Biochemist: The target is a DUF1311 domain-containing protein from Erythrobacteraceae.

Target sequence: MKSDKPEPQELVFRFERMGEPGRTICPDSTTTLDMNQCYADIATASDERRKRYFDAAIARETESAAETERMLGETEPDTQHIAQMRASETAFEAYREAECGAVWESWKTGTIRTIMALGCQIELTDRRTHTIWQNWLTYMDSTPPTLPEPMPSR

Starting binder sequence: MSKYELTEKQKADYKEYLKKRGFSSLIASGMVQMSVLYYEEKDILDFSFSELSSEELIELFSRVMGIAPP

The two are predicted to dock like this:
């Protein structure tokens, strides 16, 4: 039985479908510097989106914890779940920095160096945002998520 | 067609080659565009891109992107 959530290859497929075959991602870029800036902007937007989805996930889990406290009459809310969620984001950021730094070093003599490193950042960040959505912003029943399934950047 | 314009077939063929080499669509699209811009900026060619077969184009662009040609 297939999962209700998209597989990683479905995310790649959707990204390609957003662009026409042979379509350039940065159609307004007229120099190699413009291309680097275009990819940097995509990476920034992707990271800002990750933070928005994570903040929404924290808000939802905070509300759930507060509701449980009210129902059970507890005087101390359980915040370990939220602390572990925050630790997971910190670990992701450290992993992304190391992985994409290694890509940067692997391409140190190539014109494409910046695109390779930024592409690494974009793709890891998009995948992380989808994981955050899948883990904490969906419902087990048929209730539609309040935030849309995050499609790959551009 | 301008000297540094790719035909639609050339764009498709090079992107497909890059995907077969394991590059994501995001990266492959960037490599196509960067290869064109690189040669356009240097203006060192005495022929138009459209004069090349896809295989010749792939070899030319792979050289500048630092990947092994076919």
């Amino acid at each position: 039985m297939k999962s209700d959530k998209p597989e990683p290859q479905e995310l790649v497929f959707r990204f390609e479908r957003m662009g026409e075959p042979g379509r350039t991602i940065c159609p307004d870029s007229t120099t190699t510097l413009d291309m680097n800036q275009c990819y940097a902007d995509i990476a920034t937007a992707s990271d800002e989106r990750r933070k928005r989805y994570f903040d929404a996930a924290i808000a939802r889990e905070t509300e759930s914890a507060a509701e449980t406290e009210r129902m059970l009459g507890e005087t101390e809310p359980d915040t370990q779940h939220i602390a572990q969620m925050r630790a997971s984001e910190t670990a992701f950021e450290a992993y992304r920095e190391a992985e994409c730094g290694a890509v940067w070093e692997s391409w140190k003599t190539g014109t494409i160096r910046t695109i390779m490193a930024l592409g690494c950042q974009i793709e890891l960040t998009d995948r992380r945002t989808h994981t955050i959505w899948q883990n904490w912003l969906t419902y087990m029943d048929s209730t539609p998520p309040t935030l849309p399934e995050p499609m790959p950047s551009r | 067609m301008s000297k540094y314009e790719l035909t639609e077939k050339q764009k498709a063929d090079y992107k497909e080659y890059l995907k077969k080499r394991g590059f994501s669509s995001l990266i492959a699209s960037g490599m196509v565009q960067m290869s064109v811009l690189y040669y356009e900026e240097k203006d060192i060619l005495d022929f138009s891109f459209s004069e090349l077969s896809s295989e010749e184009l792939i070899e030319l662009f792979s050289r500048v992107m630092g990947i092994a040609p076919p």

Structural biologist: All structures and binding effects here are computed, so they are plausible estimates rather than measurements.

Biochemist: What does F23I do in the binder?

Structural biologist: Predicted affinity falls. Loop residue F23 rests against the target's W107 and M116, whereas isoleucine leaves the binder without a reliable placement. That surface probably suits a broad aromatic ring better than a branched side chain.

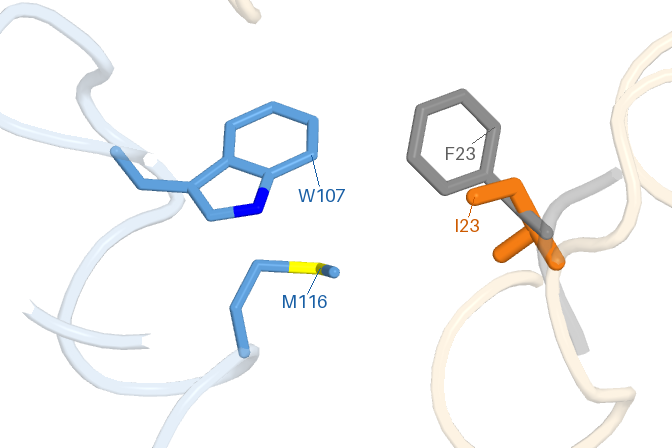
F23I beside target W107 and M116, with the old side chain gray, the new one orange and target residues blue. The close-ups each come from a single predicted structure, whose polar contacts are dashed; a bond that most other predictions lack is treated as absent in the text.

Biochemist: And S25D, in helix 2?

Structural biologist: Predicted binding is stronger, making this the running best. Serine only grazes the target's E16, while aspartate hydrogen-bonds to the backbone of target G19. That polar anchor may outweigh a lost contact between binder Q33 and target C26.

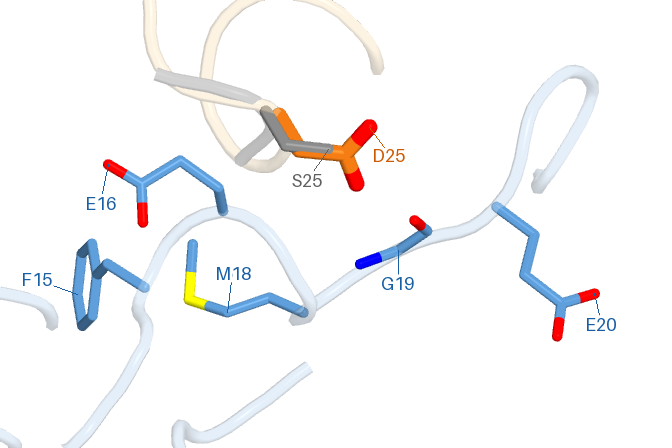
S25D with target E16, M18 and G19.

Biochemist: With D25 kept, how does L37T fare?

Structural biologist: Predicted affinity drops sharply, and the binding arrangement becomes uncertain. L37, in helix 2, covers the target's T30, T31 and M35. Threonine is shorter, more polar and less comfortable in a helix, and any of these could matter.

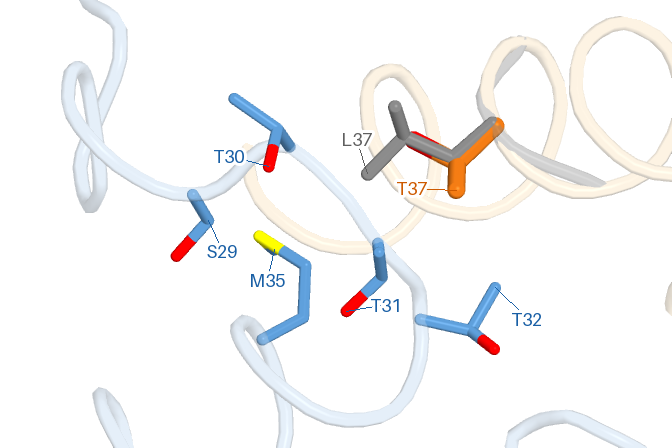
L37T laid onto the earlier design's pose, with target T30, T31 and M35.

Biochemist: What about F23Y+S29P?

Structural biologist: The modelled interface deteriorates. Tyrosine still meets target W107 and M116, and proline still meets target I25. Binder L26 gains contact with target G119, but binder G30 loses its backbone hydrogen bond to target Y39, and binder M65 leaves target T111. Proline may strain helix 2, though this pair cannot establish that.

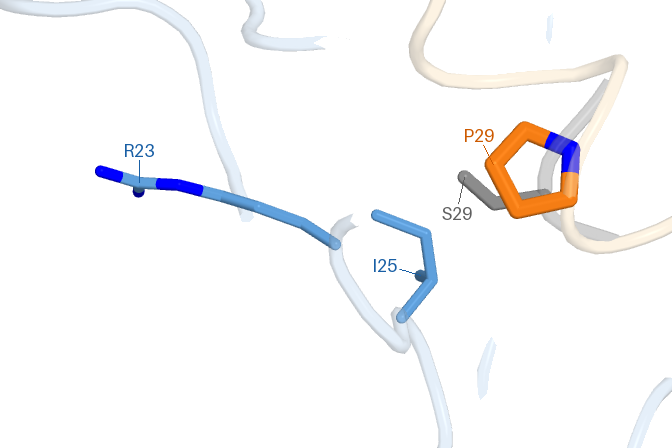
S29P with target R23 and I25.

Biochemist: And F23Y alone?

Structural biologist: It is predicted to be tolerated, with no clear gain, so F23 stays. The ring keeps its contacts with target W107 and M116, although binder S29 slips off target I25. This points to proline as the likely problem in the pair.

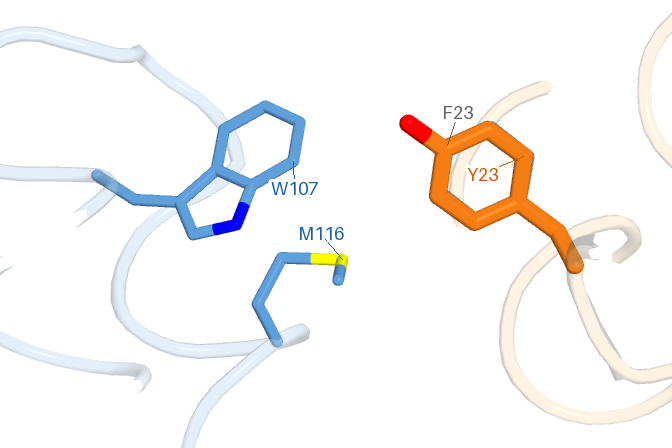
F23Y with target W107 and M116.

Biochemist: What happens with L26H?

Structural biologist: Predicted binding is much weaker, with no dependable pose. In helix 2, L26 nestles among the target's I25, Y39, I122 and E123, and its backbone hydrogen-bonds to Y39. A polar ring probably fits this largely hydrophobic pocket poorly.

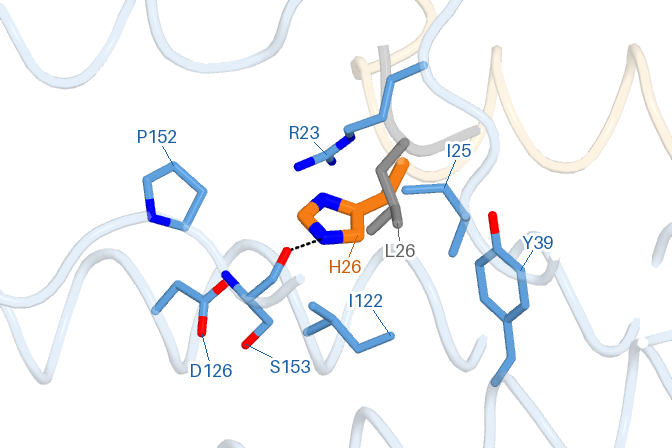
L26H with target I25, Y39 and I122.

Biochemist: How does I27V+M65E compare?

Structural biologist: Predicted affinity is lower. I27, in helix 2, touches target I115, M116 and G119, but valine reaches only M116. M65, in helix 3, touches target T111 and I112, but glutamate keeps only I112. Binder V64 gains a backbone hydrogen bond to target T111, yet both mutations reduce hydrophobic coverage, so either could be responsible.

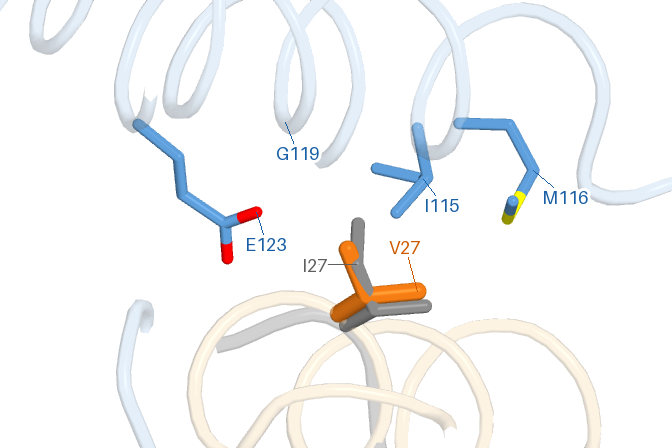
I27V with target I115, M116 and G119.

Biochemist: What does L26M give?

Structural biologist: Weaker predicted binding. Methionine keeps the contacts with target I25 and Y39, including the backbone hydrogen bond, but loses I122 and E123. A new salt bridge from binder D25 to target R154 does not compensate. The pocket seems to select for leucine's shape as well as its hydrophobicity.

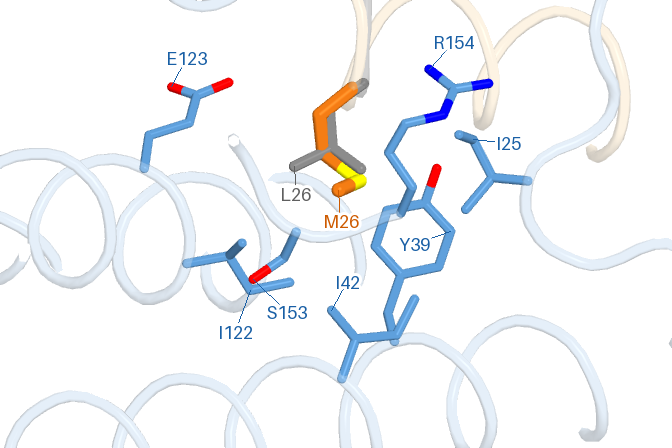
L26M with target I25, Y39, I122, E123 and R154.

Biochemist: And I27T+I67F?

Structural biologist: The pair is predicted to be very damaging. Threonine, like valine, retains target M116 and loses I115 and G119. At loop position 67, phenylalanine lies against target W107, as isoleucine does. A smaller, polar residue at 27 is a plausible cause, but the added bulk at 67 may contribute.

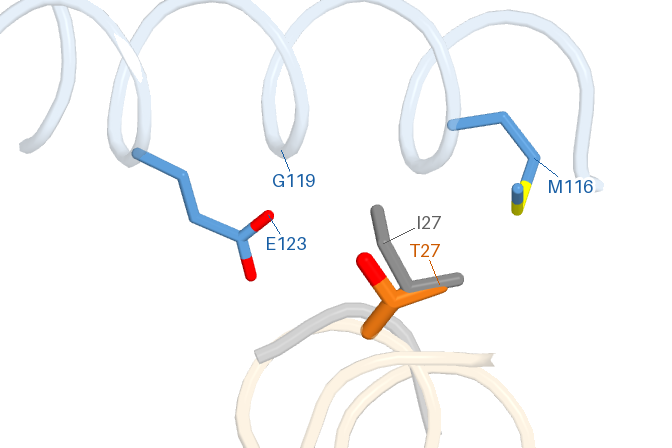
I27T with target M116 and G119, the old binder laid onto the new pose.

Biochemist: What comes of L26I+E41R?

Structural biologist: Predicted affinity falls steeply, and the binder has no well-defined position. Isoleucine moves the branch point of the residue filling the pocket by target Y39. Arginine replaces a helix 2 glutamate that touches target T31 and hydrogen-bonds to T32, including its backbone. Either mutation could disrupt the fit.

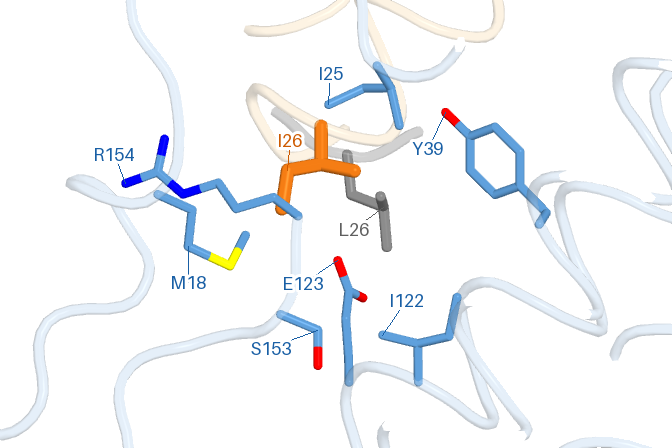
L26I laid onto the earlier design's pose, with target I25, Y39 and I122.

Biochemist: What about K15F, in helix 1?

Structural biologist: Predicted affinity rises, and this becomes the running best. Lysine hydrogen-bonds to the backbone of target E20, whereas phenylalanine leans on target P21. Aromatic rings often stack well against proline, which may be worth more than an exposed hydrogen bond.

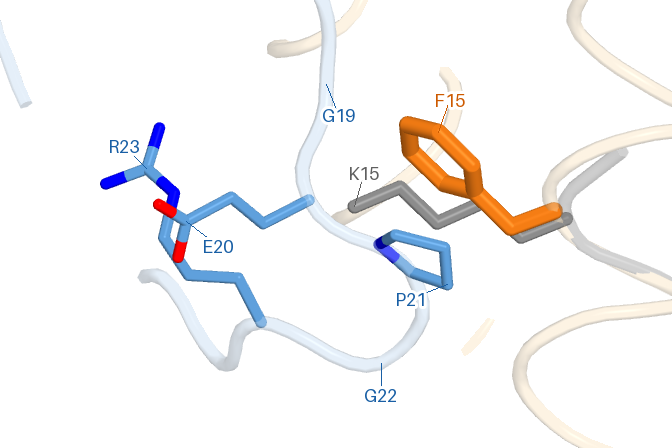
K15F with target E20 and P21.

Biochemist: With D25 and F15 in place, how does Y38F+V64F do?

Structural biologist: Predicted binding weakens. Position 38, in helix 2, only skims target T32 and T111 with either ring. In helix 3, phenylalanine at 64 makes fuller contact with T111 than valine does. These contacts do not explain the decline.

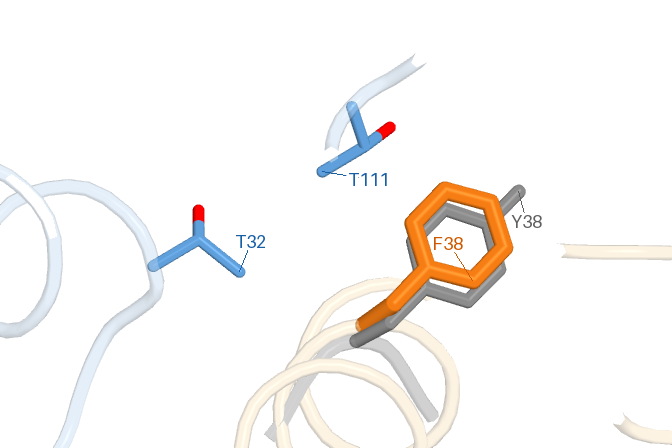
Y38F with target T32 and T111.

Biochemist: And L37Q?

Structural biologist: Predicted affinity is lower. Glutamine preserves leucine's contacts with target T30, T31 and M35 and adds hydrogen bonding to target S29. However, binder E41 loses a hydrogen bond to target T32, and binder M65 loses target I112. As with threonine, a polar side chain seems a poor substitute here.

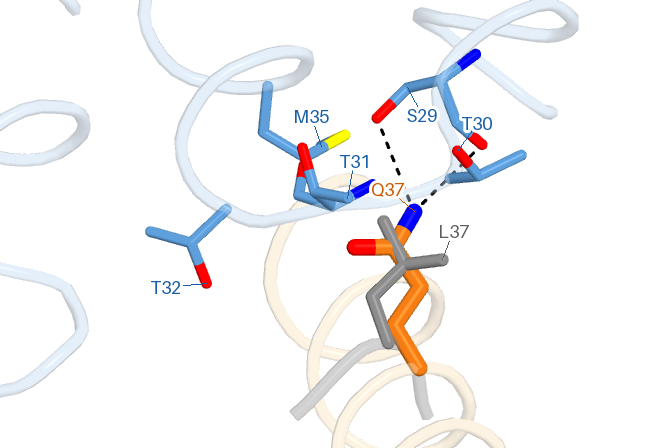
L37Q with target S29, T30, T31 and M35.

Biochemist: What does Y17F+R21K do?

Structural biologist: It is predicted to be advantageous, and both mutations join the running best. Neither helix 1 position touches the target consistently, before or after. The effect may be indirect, but the contacts offer no explanation, and neither mutation can be credited alone.

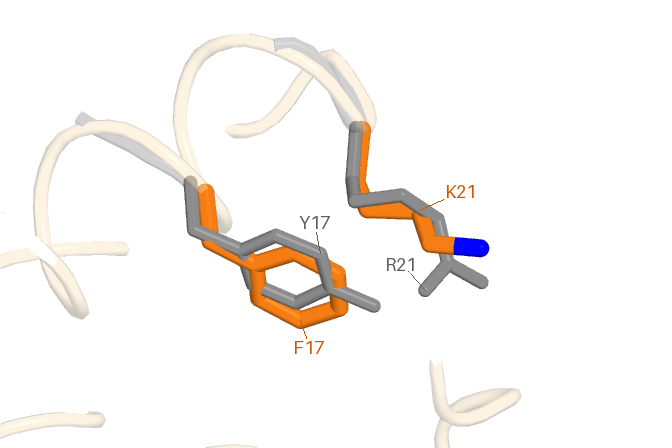
Y17F+R21K, with no target residue close enough to be drawn.

Biochemist: On that background, what about L37N+E41Q?

Structural biologist: The modelled interface deteriorates. Asparagine keeps target T30 and hydrogen-bonds to the backbone of target S29, but gives up T31 and M35. Glutamine keeps T31 but loses all hold on target T32. Binder F23 gains target I112, while binder I27 and M65 shed contacts. Both mutations appear to loosen this end of helix 2.

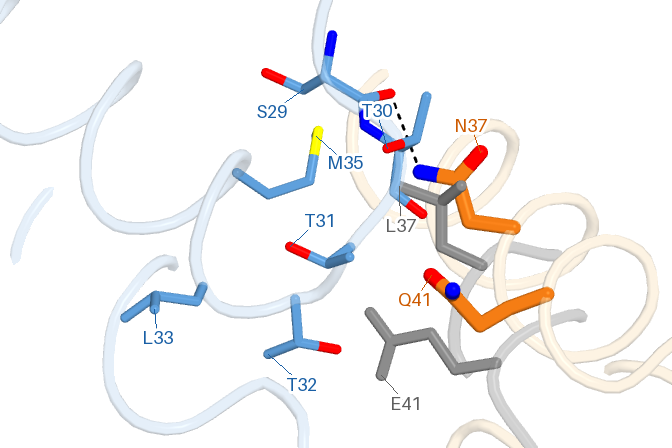
L37N+E41Q with target S29, T30, T31, T32 and M35.

Biochemist: How does L26A turn out?

Structural biologist: Predicted binding is far weaker, and no trustworthy pose emerges. A methyl group presumably leaves empty much of the space that leucine fills between target I25, Y39 and I122.

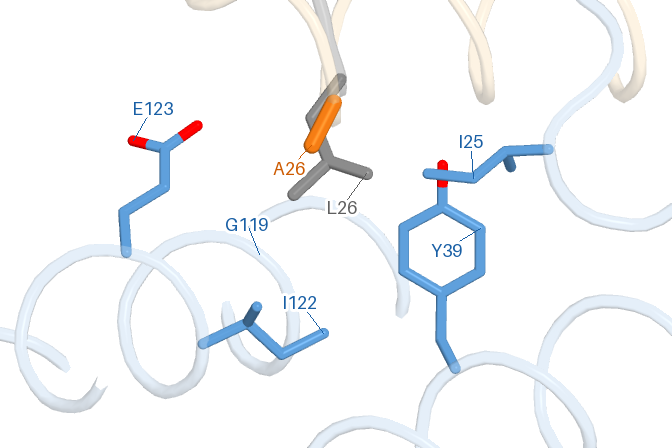
L26A with target I25, Y39 and I122.

Biochemist: And L26I+G30T?

Structural biologist: Predicted affinity is much lower. Isoleucine touches target I25 and R154, abandoning Y39, I122 and E123. Threonine hydrogen-bonds to target Y39 and touches it and I115, where glycine offers only a backbone hydrogen bond. Binder M31 and V64 gain contacts, but binder S24 loses its hydrogen bond to target E123, and binder I27 and M34 also lose contacts. Added bulk at 30 may shift the helix, though the two effects cannot be separated.

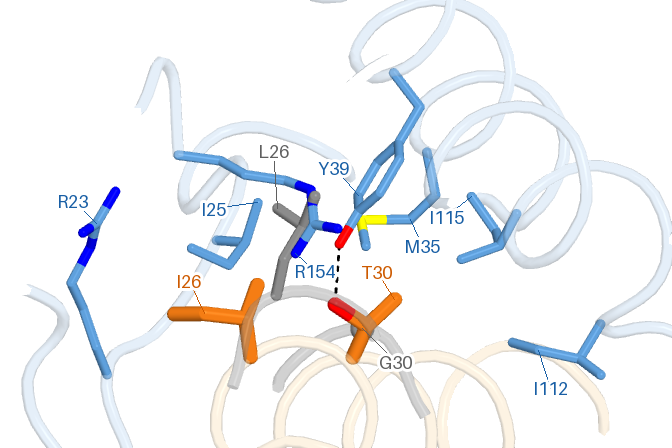
L26I+G30T with target I25, Y39, I115 and R154.

Biochemist: What about E41D+G66D?

Structural biologist: This is predicted to be severely damaging, leaving the binder's placement unresolved. Aspartate keeps the charge at 41 but may be too short to hydrogen-bond to target T32. Loop residue G66 just brushes target W107, and aspartate there adds charge and restricts the backbone. Either could be the cause.

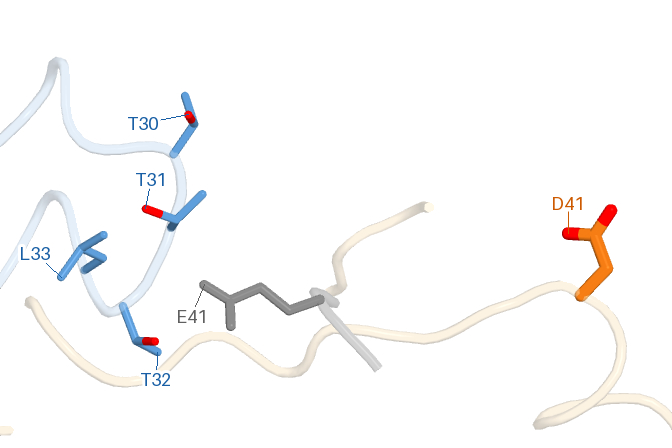
E41D laid onto the earlier design's pose, with target T31 and T32.

Biochemist: Which design is best overall?

Structural biologist: The one carrying K15F+Y17F+R21K+S25D. Its predicted binding is far stronger than the starting design's, and its interface is modelled with confidence.

Final binder sequence: MSKYELTEKQKADYFEFLKKKGFSDLIASGMVQMSVLYYEEKDILDFSFSELSSEELIELFSRVMGIAPP

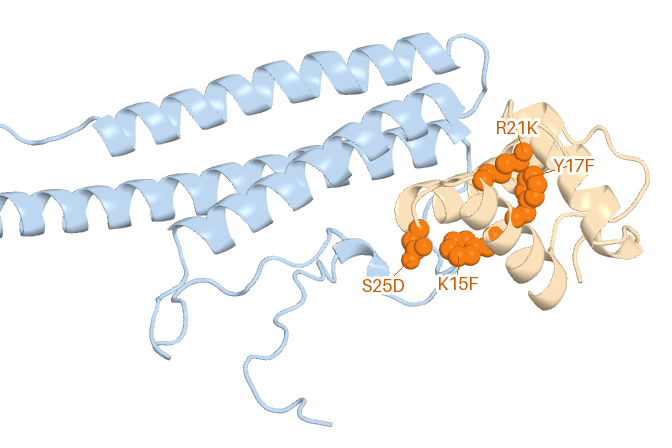
The final complex, with the target pale blue, the binder pale orange and side chains that differ from the start as orange spheres.

Biochemist: So what does this target want from a binder?

Structural biologist: The predictions favor a closely fitting, mostly hydrophobic face on helix 2. Binder position 26 needs leucine in the pocket by target Y39 and I122, and position 37 prefers leucine over target T30, T31 and M35. Binder M31 and M34 also cover target I112, though neither is varied here. Evidence from paired mutations alone supports keeping the binder's I27, G30 and M65, along with E41 for hydrogen bonding to target T32.

Around that core, they favor phenylalanine or tyrosine at binder position 23 against target W107 and M116, phenylalanine at 15 beside target P21, and aspartate at 25 near the target's G19 loop. They argue against shrinking or reshaping the hydrophobic anchors, putting proline at 29, and making 26 or 37 polar, even when that adds hydrogen bonds.